# A nanobody against the strands of an acetyltransferase

The target is the [ribosomal protein bS18]-alanine N-acetyltransferase of Paraferrimonas sedimenticola.

Target sequence: MADLDAITAIEQTAHLAPWGDSSLQACFDEHHDFVGLFEGAKLQGYFVSHYVLDEASLLNICVAPNAQGKGLGNQLMQQVIAAAKRRQCASLFLEVRASNLAANKLYLRHGFVELAIRKGYYPGVDGSPREDARVMQLLLA

Starting nanobody (VHH) sequence: EVQLVESGGGLVQTGDSLRLSCAASGSISGILYDAWFRQAPGKQRELVARVYINGIEKYADFAKVRFTISRDTAKQTVYLQMSSLRPEDTAVYYCAVREFLDAYWGQGTQVTVSS

In silico complex, binder last:
């Protein structure tokens, strides 16, 4: 099992609306990849992917705040894509807040394209209105 | 919750056309694509065509010229128009709907193409 406490700490500090422990625990099975990026024994970031049919969905990708700005997001995304390719997936999907400029830039850099906008998909942060999600796809085969 | 029901299968002759329909009951929010798969006796289920929510279509090589997938969003129905049918197209045809976390399958409709 991955270091749940370290993952929870990164999730709590890296996201505006972080996952809880029970949602993280539900992703430790054969239909998911739950992969950490380490420097020595210290978890620097992680990703969670889910697999259905010949398709992957990136559920979460996080870099610890003190490790940001070092290209680790790019490195994690390369590993996400490699894992999906090893499972012979035809596509990789993700959903992202429209306002998350850094994540959107990362995904566009790796060849993701917008499939759709889901209006009001995400709850608002700190009392703000609900926010749209961009649904993005990367073709792998 | 969500149920998919295929219809339009049957016995036809080589060269005939056939239109399969897949109606969804219930609400599906968050669709990524609709698809048709088929499974011939003794073979694994294989993709025929899919249409992504943004309208992009993908076809298996055997289907590219002869088959067309389409969607009527108002009716929650996806179609497979099959033309120039051949005996090797004989299979059970299944529709599928892919959403972000899961997929839903129909029960299948038999297509038999005689010489």
């Amino acid at each position: 099992m991955a270091d749940l406490d370290a993952i929870t700490a990164i999730e709590q500090t890296a996201h505006l609306a972080p996952w809880g422990d029970s949602s993280l625990q539900a992703c430790f099975d054969e239909h998911h990849d739950f992969v950490g990026l380490f420097e020595g024994a210290k978890l620097q970031g992680y990703f969670v992917s889910h697999y259905v049919l010949d398709e992957a969905s990136l559920l979460n990708i996080c870099v610890a705040p003190n490790a940001q700005g070092k290209g680790l997001g790019n490195q994690l995304m390369q590993q996400v894509i490699a894992a999906a390719k090893r499972r012979q997936c035809a596509s990789l999907f993700l959903e992202v807040r429209a306002s998350n400029l850094a994540a959107n830039k990362l995904y566009l850099r790796h060849g993701f394209v917008e499939l759709a906008i889901r209006k009001g998909y995400y709850p608002g942060v700190d009392g703000s209105p609900r926010e749209d999600a961009r649904v993005m796809q990367l073709l792998l085969a | 919750e969500v149920q998919l029901v295929e219809s339009g299968g049957g016995l036809v002759q080589t060269g005939d056309s056939l239109r399969l329909s897949c109606a969804a009951s219930g609400s599906i929010s968050g669709i990524l694509y609709d698809a048709w798969f088929r499974q011939a006796p003794g073979k694994q289920r294989e993709l025929v065509a899919r249409v992504y929510i943004n309208g992009i279509e993908k076809y298996a090589d055997f289907a590219k010229v002869r088959f067309t997938i389409s969607r009527d969003t108002a009716k929650q129905t996806v179609y497979l128009q099959m033309s120039s049918l051949r005996p090797e197209d004989t299979a059970v045809y299944y529709c599928a709907v892919r959403e972000f976390l899961d997929a839903y399958w129909g029960q299948g409709t038999q297509v038999t193409v005689s010489s």

The site lies mostly on the target's β-strands. One stretch, H50 to L59, includes a short loop and carries the acidic pair D54 and E55. A second, A90 to E95, presents the aromatic ring of F93. Target residues E114 to A116, R118, V135, Q137, L139 and A141 complete the surface. Numbering runs sequentially along each chain and follows no antibody scheme.

Every structure and outcome here comes from computation, and none has been checked by experiment. Each round makes one or two mutations in the running best, initially the starting nanobody, and compares the variant with it.

## CDR3 along the strands

Round 1. Is R98A, in the binder's CDR3, predicted to be a gain-of-affinity mutation?

Result: No, predicted affinity falls sharply. Binder R98 lies against target V52 and hydrogen-bonds to target S57. Alanine has neither that reach nor a polar tip, which probably explains the loss, although the variant cannot be placed reliably enough to inspect its contacts.

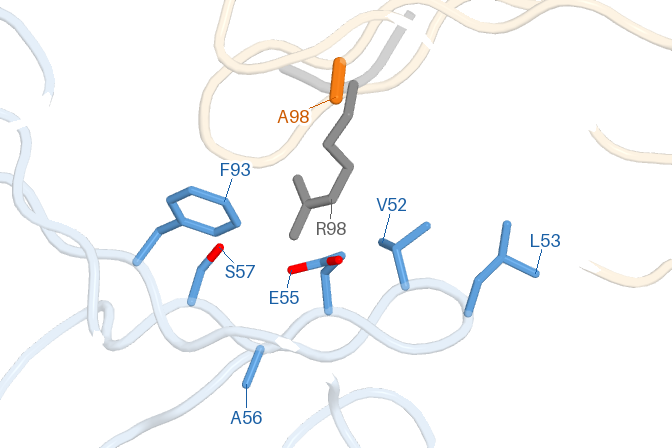
R98A is shown near target V52, E55 and S57, with the old side chain in gray, the new one in orange and target residues in blue. These views use one predicted model apiece and draw its polar contacts as dashes; the description keeps to bonds found in a majority of the models.

Round 2. Suppose CDR3 carries F100I. Is the nanobody expected to become a poorer binder?

Result: Yes, a far poorer one in the prediction. Binder F100 nestles among target S57, L59, F93, L94 and E95, while making a backbone hydrogen bond to S57. With isoleucine, no dependable binding arrangement emerges. Both side chains are hydrophobic, so the broad, flat shape of the ring seems to matter.

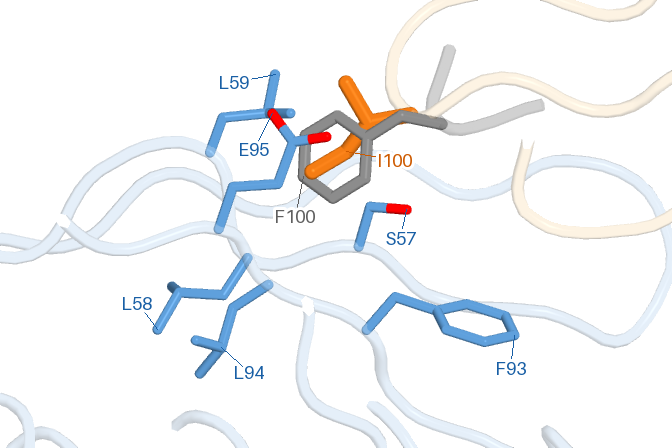
F100I is shown among target S57, L59, F93, L94 and E95.

## CDR1 and CDR2 across the site

Round 3. Could G30V, in CDR1, cost the binder some of its modelled grip?

Result: Yes, the predicted grip loosens. Binder G30 makes a backbone hydrogen bond to target R118, whereas valine only rests against that arginine. Binder A103 also loses touch with target L53. The added packing appears a poor exchange, perhaps because valine restricts a backbone that glycine leaves free.

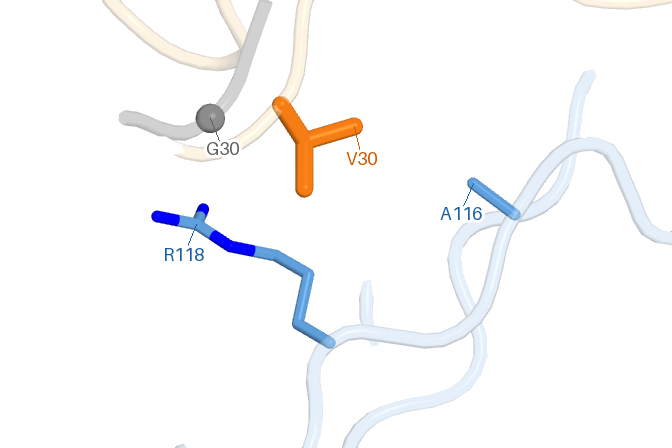
G30V is shown beside target A116 and R118.

Round 4. How does R50Y, in CDR2, compare with the running best in computed affinity?

Result: It is predicted to fall far short. Binder R50 forms salt bridges with target D54 and E55, and the tyrosine variant yields no trustworthy complex. Tyrosine can donate a hydrogen bond but has no positive charge, which this acidic pair probably needs from its partner.

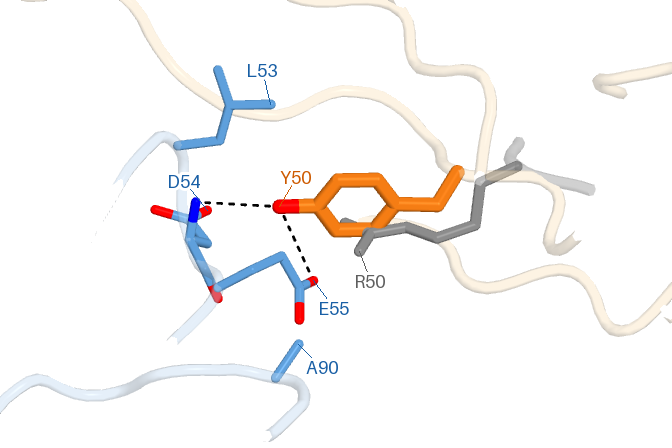
R50Y is shown with target L53, D54, E55 and A90.

Round 5. Is G30K/Y52K, which alters both CDR1 and CDR2, predicted to be a stronger binder?

Result: No, it is computed to be much weaker. Beforehand, binder G30 bonds to target R118, and binder Y52 hydrogen-bonds to target S91 while leaning on target F93. Afterwards, the nanobody's placement is uncertain. Losing the aromatic ring is a plausible cause, but either lysine could be responsible.

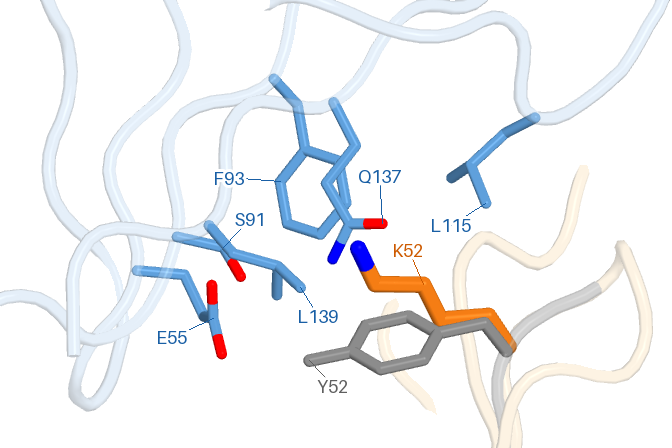
Y52K is shown near target S91, F93, Q137 and L139, with the variant laid onto the earlier design's pose.

Round 6. Does L32S, in CDR1, weaken or strengthen predicted binding?

Result: It greatly weakens predicted binding. Binder L32 sits against the ring of target F93, and the serine variant finds no convincing fit. A small polar side chain presumably cannot cover that hydrophobic surface as leucine does.

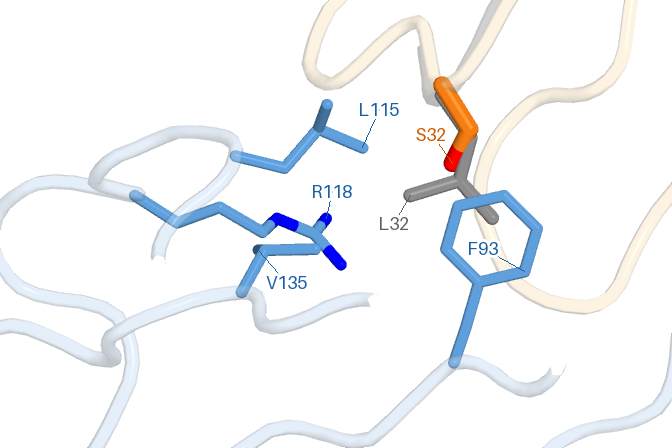
L32S is shown with target F93, L115, R118 and V135.

Round 7. Does K58R, in CDR2, bring a gain in computed affinity?

Result: No, predicted affinity is essentially unchanged. Lysine and arginine alike only graze target L139. Swapping one long, positive side chain for another seems to matter little at this edge, and the binder keeps K58.

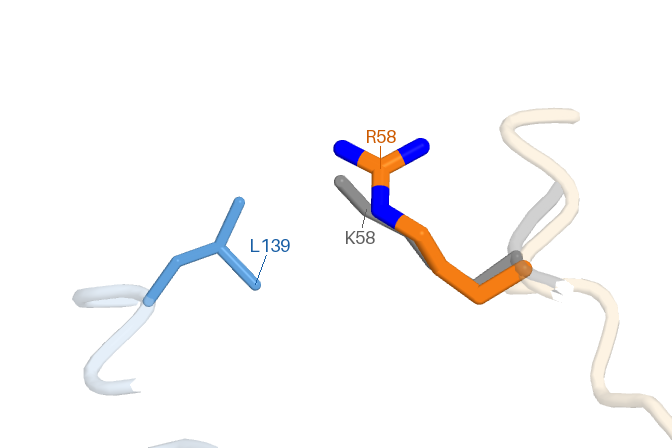
K58R is shown near target L139.

Round 8. Suppose CDR1 carries L32Y. Would we expect a poorer binder?

Result: Yes, the prediction is for a poorer one. Tyrosine keeps leucine's contact with target F93, reaches target V135 and E95, and hydrogen-bonds to E95. However, binder F100 loses its own contact with F93. The larger ring may be crowding a valuable neighbour, so new contacts need weighing against those they displace. The starting design remains the running best.

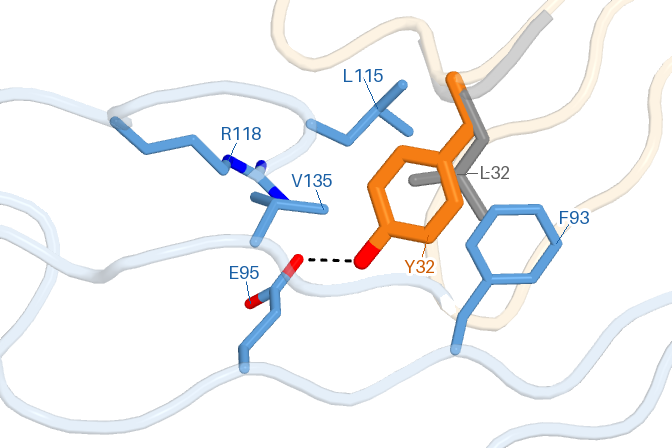
L32Y is shown among target F93, E95, L115 and V135.

## Around the target's acidic pair

Round 9. Could Y33H, in CDR1, loosen the binder's modelled grip?

Result: No, the predicted grip tightens, and Y33H joins the running best. Tyrosine lies against target E55 and F93. Histidine gives up F93 but stays against E55 and hydrogen-bonds to it. Binder R50 now also packs against E55, while binder R98 gains a salt bridge to E55 and a hydrogen bond to the backbone of target V52. The smaller ring plausibly suits the acid and leaves both arginines room to settle.

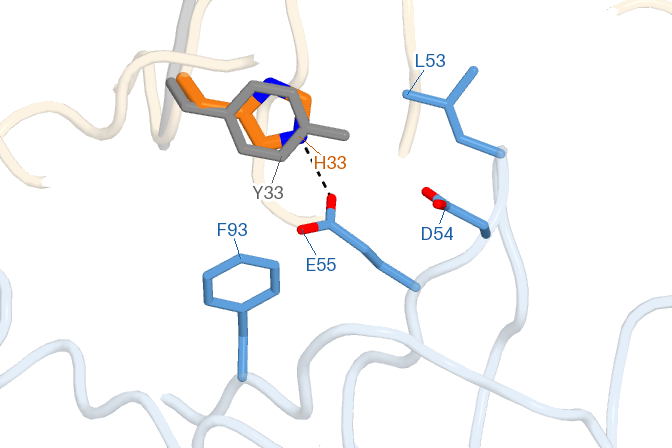
Y33H is shown beside target D54, E55 and F93.

Round 10. Where does R50K/R98Y, spanning CDR2 and CDR3, stand against the running best in predicted affinity?

Result: It is computed to fall short. Binder K50 preserves the salt bridges to target D54 and E55 but not the packing against E55. Binder Y98 touches target V52, L53, E55 and F93 and still hydrogen-bonds to S57, yet lacks arginine's salt bridge to E55 and its bond to the V52 backbone. Binder F100 also loses its backbone bond to S57 and its contact with target L59. These losses apparently outweigh the new packing, though neither mutation can be blamed alone.

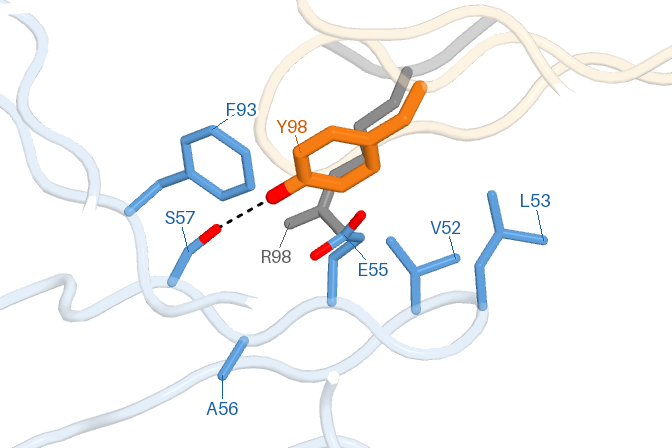
R98Y is shown with target V52, L53, E55, S57 and F93.

Round 11. Is the CDR3 variant R98G expected to be a stronger binder?

Result: No, it is predicted to be far weaker. Glycine makes no lasting contact where arginine engages target V52, L53, E55 and S57. The backbone hydrogen bonds from binder F100 to target S57 and from binder L101 to target H50 disappear too. R98 therefore seems both to hold the target and to position the rest of CDR3.

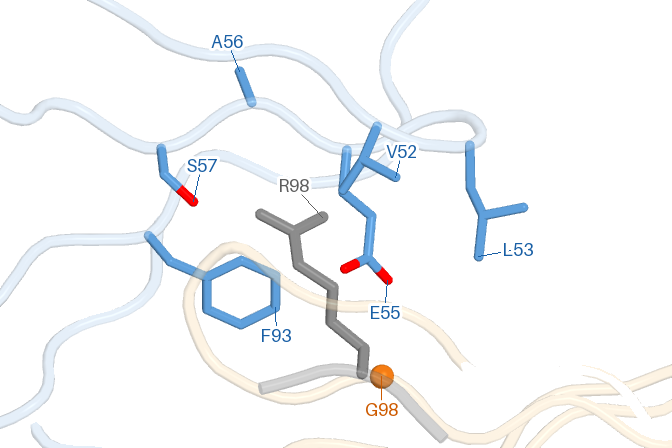
R98G is shown near target V52, L53, E55 and S57.

## CDR3 and its neighbouring loops

Round 12. Does I53V/L101R, in CDR2 and CDR3, weaken or strengthen modelled binding?

Result: It strengthens predicted binding, and both mutations are carried forward. Binder V53 retains isoleucine's contact with target L115. Binder R101 keeps the backbone hydrogen bond to target H50 and adds packing against target L59, something arginine's long hydrocarbon stem allows. Binder L32 also reaches target V135. It is tempting to credit the arginine, but neither mutation is tested separately.

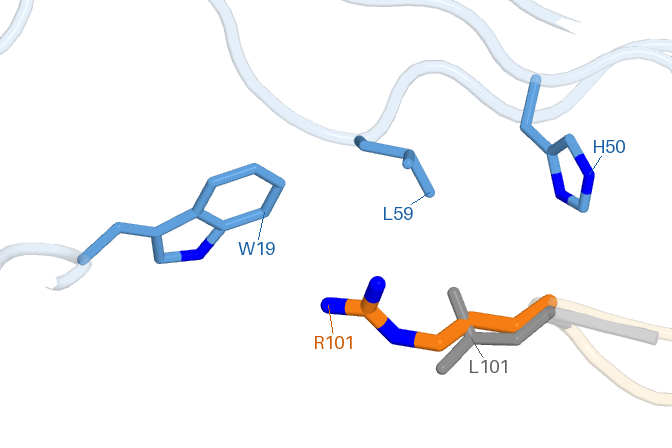
L101R is shown with target W19, H50 and L59.

Round 13. Is D102G, in CDR3, a gain-of-affinity mutation in the model?

Result: No, computed affinity stays about level, and the binder keeps D102. Aspartate only brushes target H50 and V52, and glycine brushes V52 alone. Binder L32 and K58 lose contact with target V135 and L139, respectively, and binder R98 loses its bond to the target V52 backbone. Those losses do not show in the outcome.

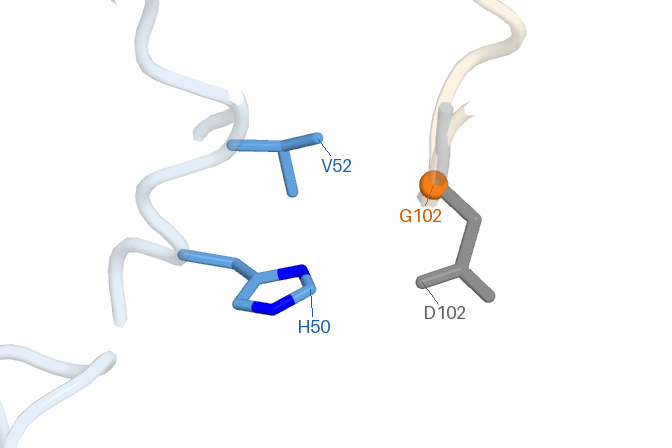
D102G is shown near target H50 and V52.

Round 14. Suppose CDR1 and CDR3 carry L32I/R98D. Is a poorer binder predicted?

Result: Yes, a far poorer one is predicted. Binder L32 covers target F93, L115 and V135, while binder R98 forms a salt bridge with target E55 among its other contacts. The variant has no reliable docked position. A short, negative aspartate near E55 is the likelier culprit, given R98A and R98G, but the effect of L32I remains unknown.

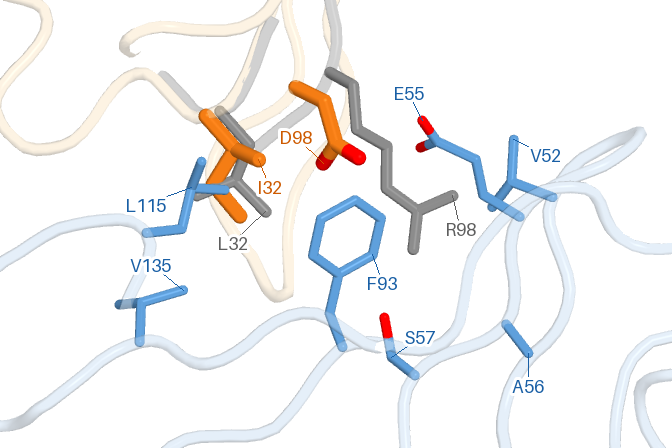
L32I/R98D is shown with target V52, E55, S57, F93, L115 and V135.

Round 15. Could E99F, in CDR3, cost the binder some of its predicted grip?

Result: No, the computed grip tightens, and E99F enters the running best. Neither glutamate nor phenylalanine makes a persistent contact with the target, and binder L32 even loses target V135, so the contacts do not explain the gain. Removing a negative charge near an acidic site might help, as might a change in loop shape, but both ideas are conjecture.

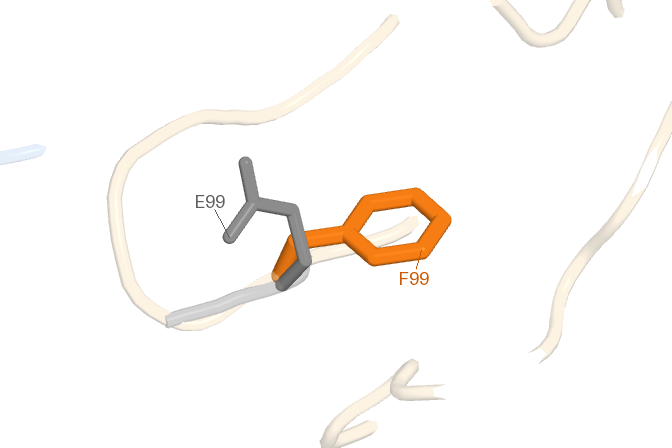
E99F is shown with no target residue close enough to be drawn.

Round 16. How does D102Y, in CDR3, compare with the running best in modelled affinity?

Result: The two are predicted to match closely, so the mutation is not kept. Tyrosine, like aspartate, only skims target V52. Taken with D102G, this suggests that neither size nor charge matters much here.

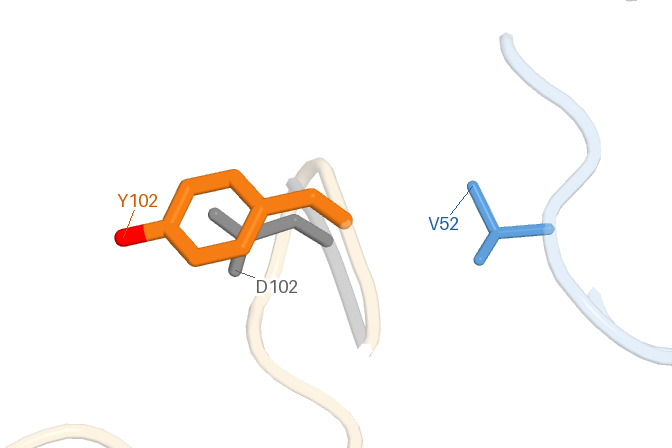
D102Y is shown beside target V52.

## The whole interface

The best design overall carries Y33H/I53V/E99F/L101R. Its interface is modelled with confidence, and it is predicted to bind far better than the starting nanobody.

Final sequence: EVQLVESGGGLVQTGDSLRLSCAASGSISGILHDAWFRQAPGKQRELVARVYVNGIEKYADFAKVRFTISRDTAKQTVYLQMSSLRPEDTAVYYCAVRFFRDAYWGQGTQVTVSS

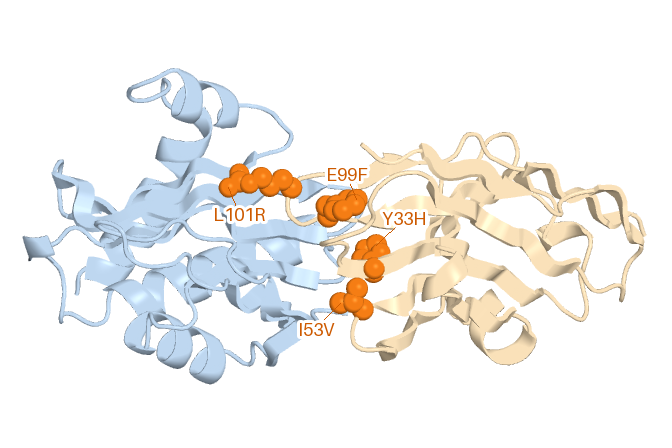
The final complex is shown with the target in pale blue, the binder in pale orange and the side chains that differ from the start as orange spheres.

So what does this target want from a binder? Around target D54 and E55, the predictions favor positive charge and hydrogen bonding, supplied by binder R50 and H33. They also favor arginine at binder position 98, which in the final design bonds to target S57 and the V52 backbone and lies against V52, L53 and F93.

Around target F93, the predictions favor well-fitted hydrophobic and aromatic side chains: leucine at binder position 32, phenylalanine at 100 and tyrosine at 52, which also hydrogen-bonds to target E55 and S91. Binder V53 against target L115 and binder R101 against target L59 are favored as a pair. Binder F99 is favored without an evident contact, while positions 58 and 102 tolerate the replacements tried.

The predictions argue against shortening binder R98, removing the charge at 50, trading the ring at 100 for isoleucine, or putting valine in place of glycine at 30. At binder position 32, they favor a medium-sized hydrophobic side chain over either a small polar one or a bulky ring.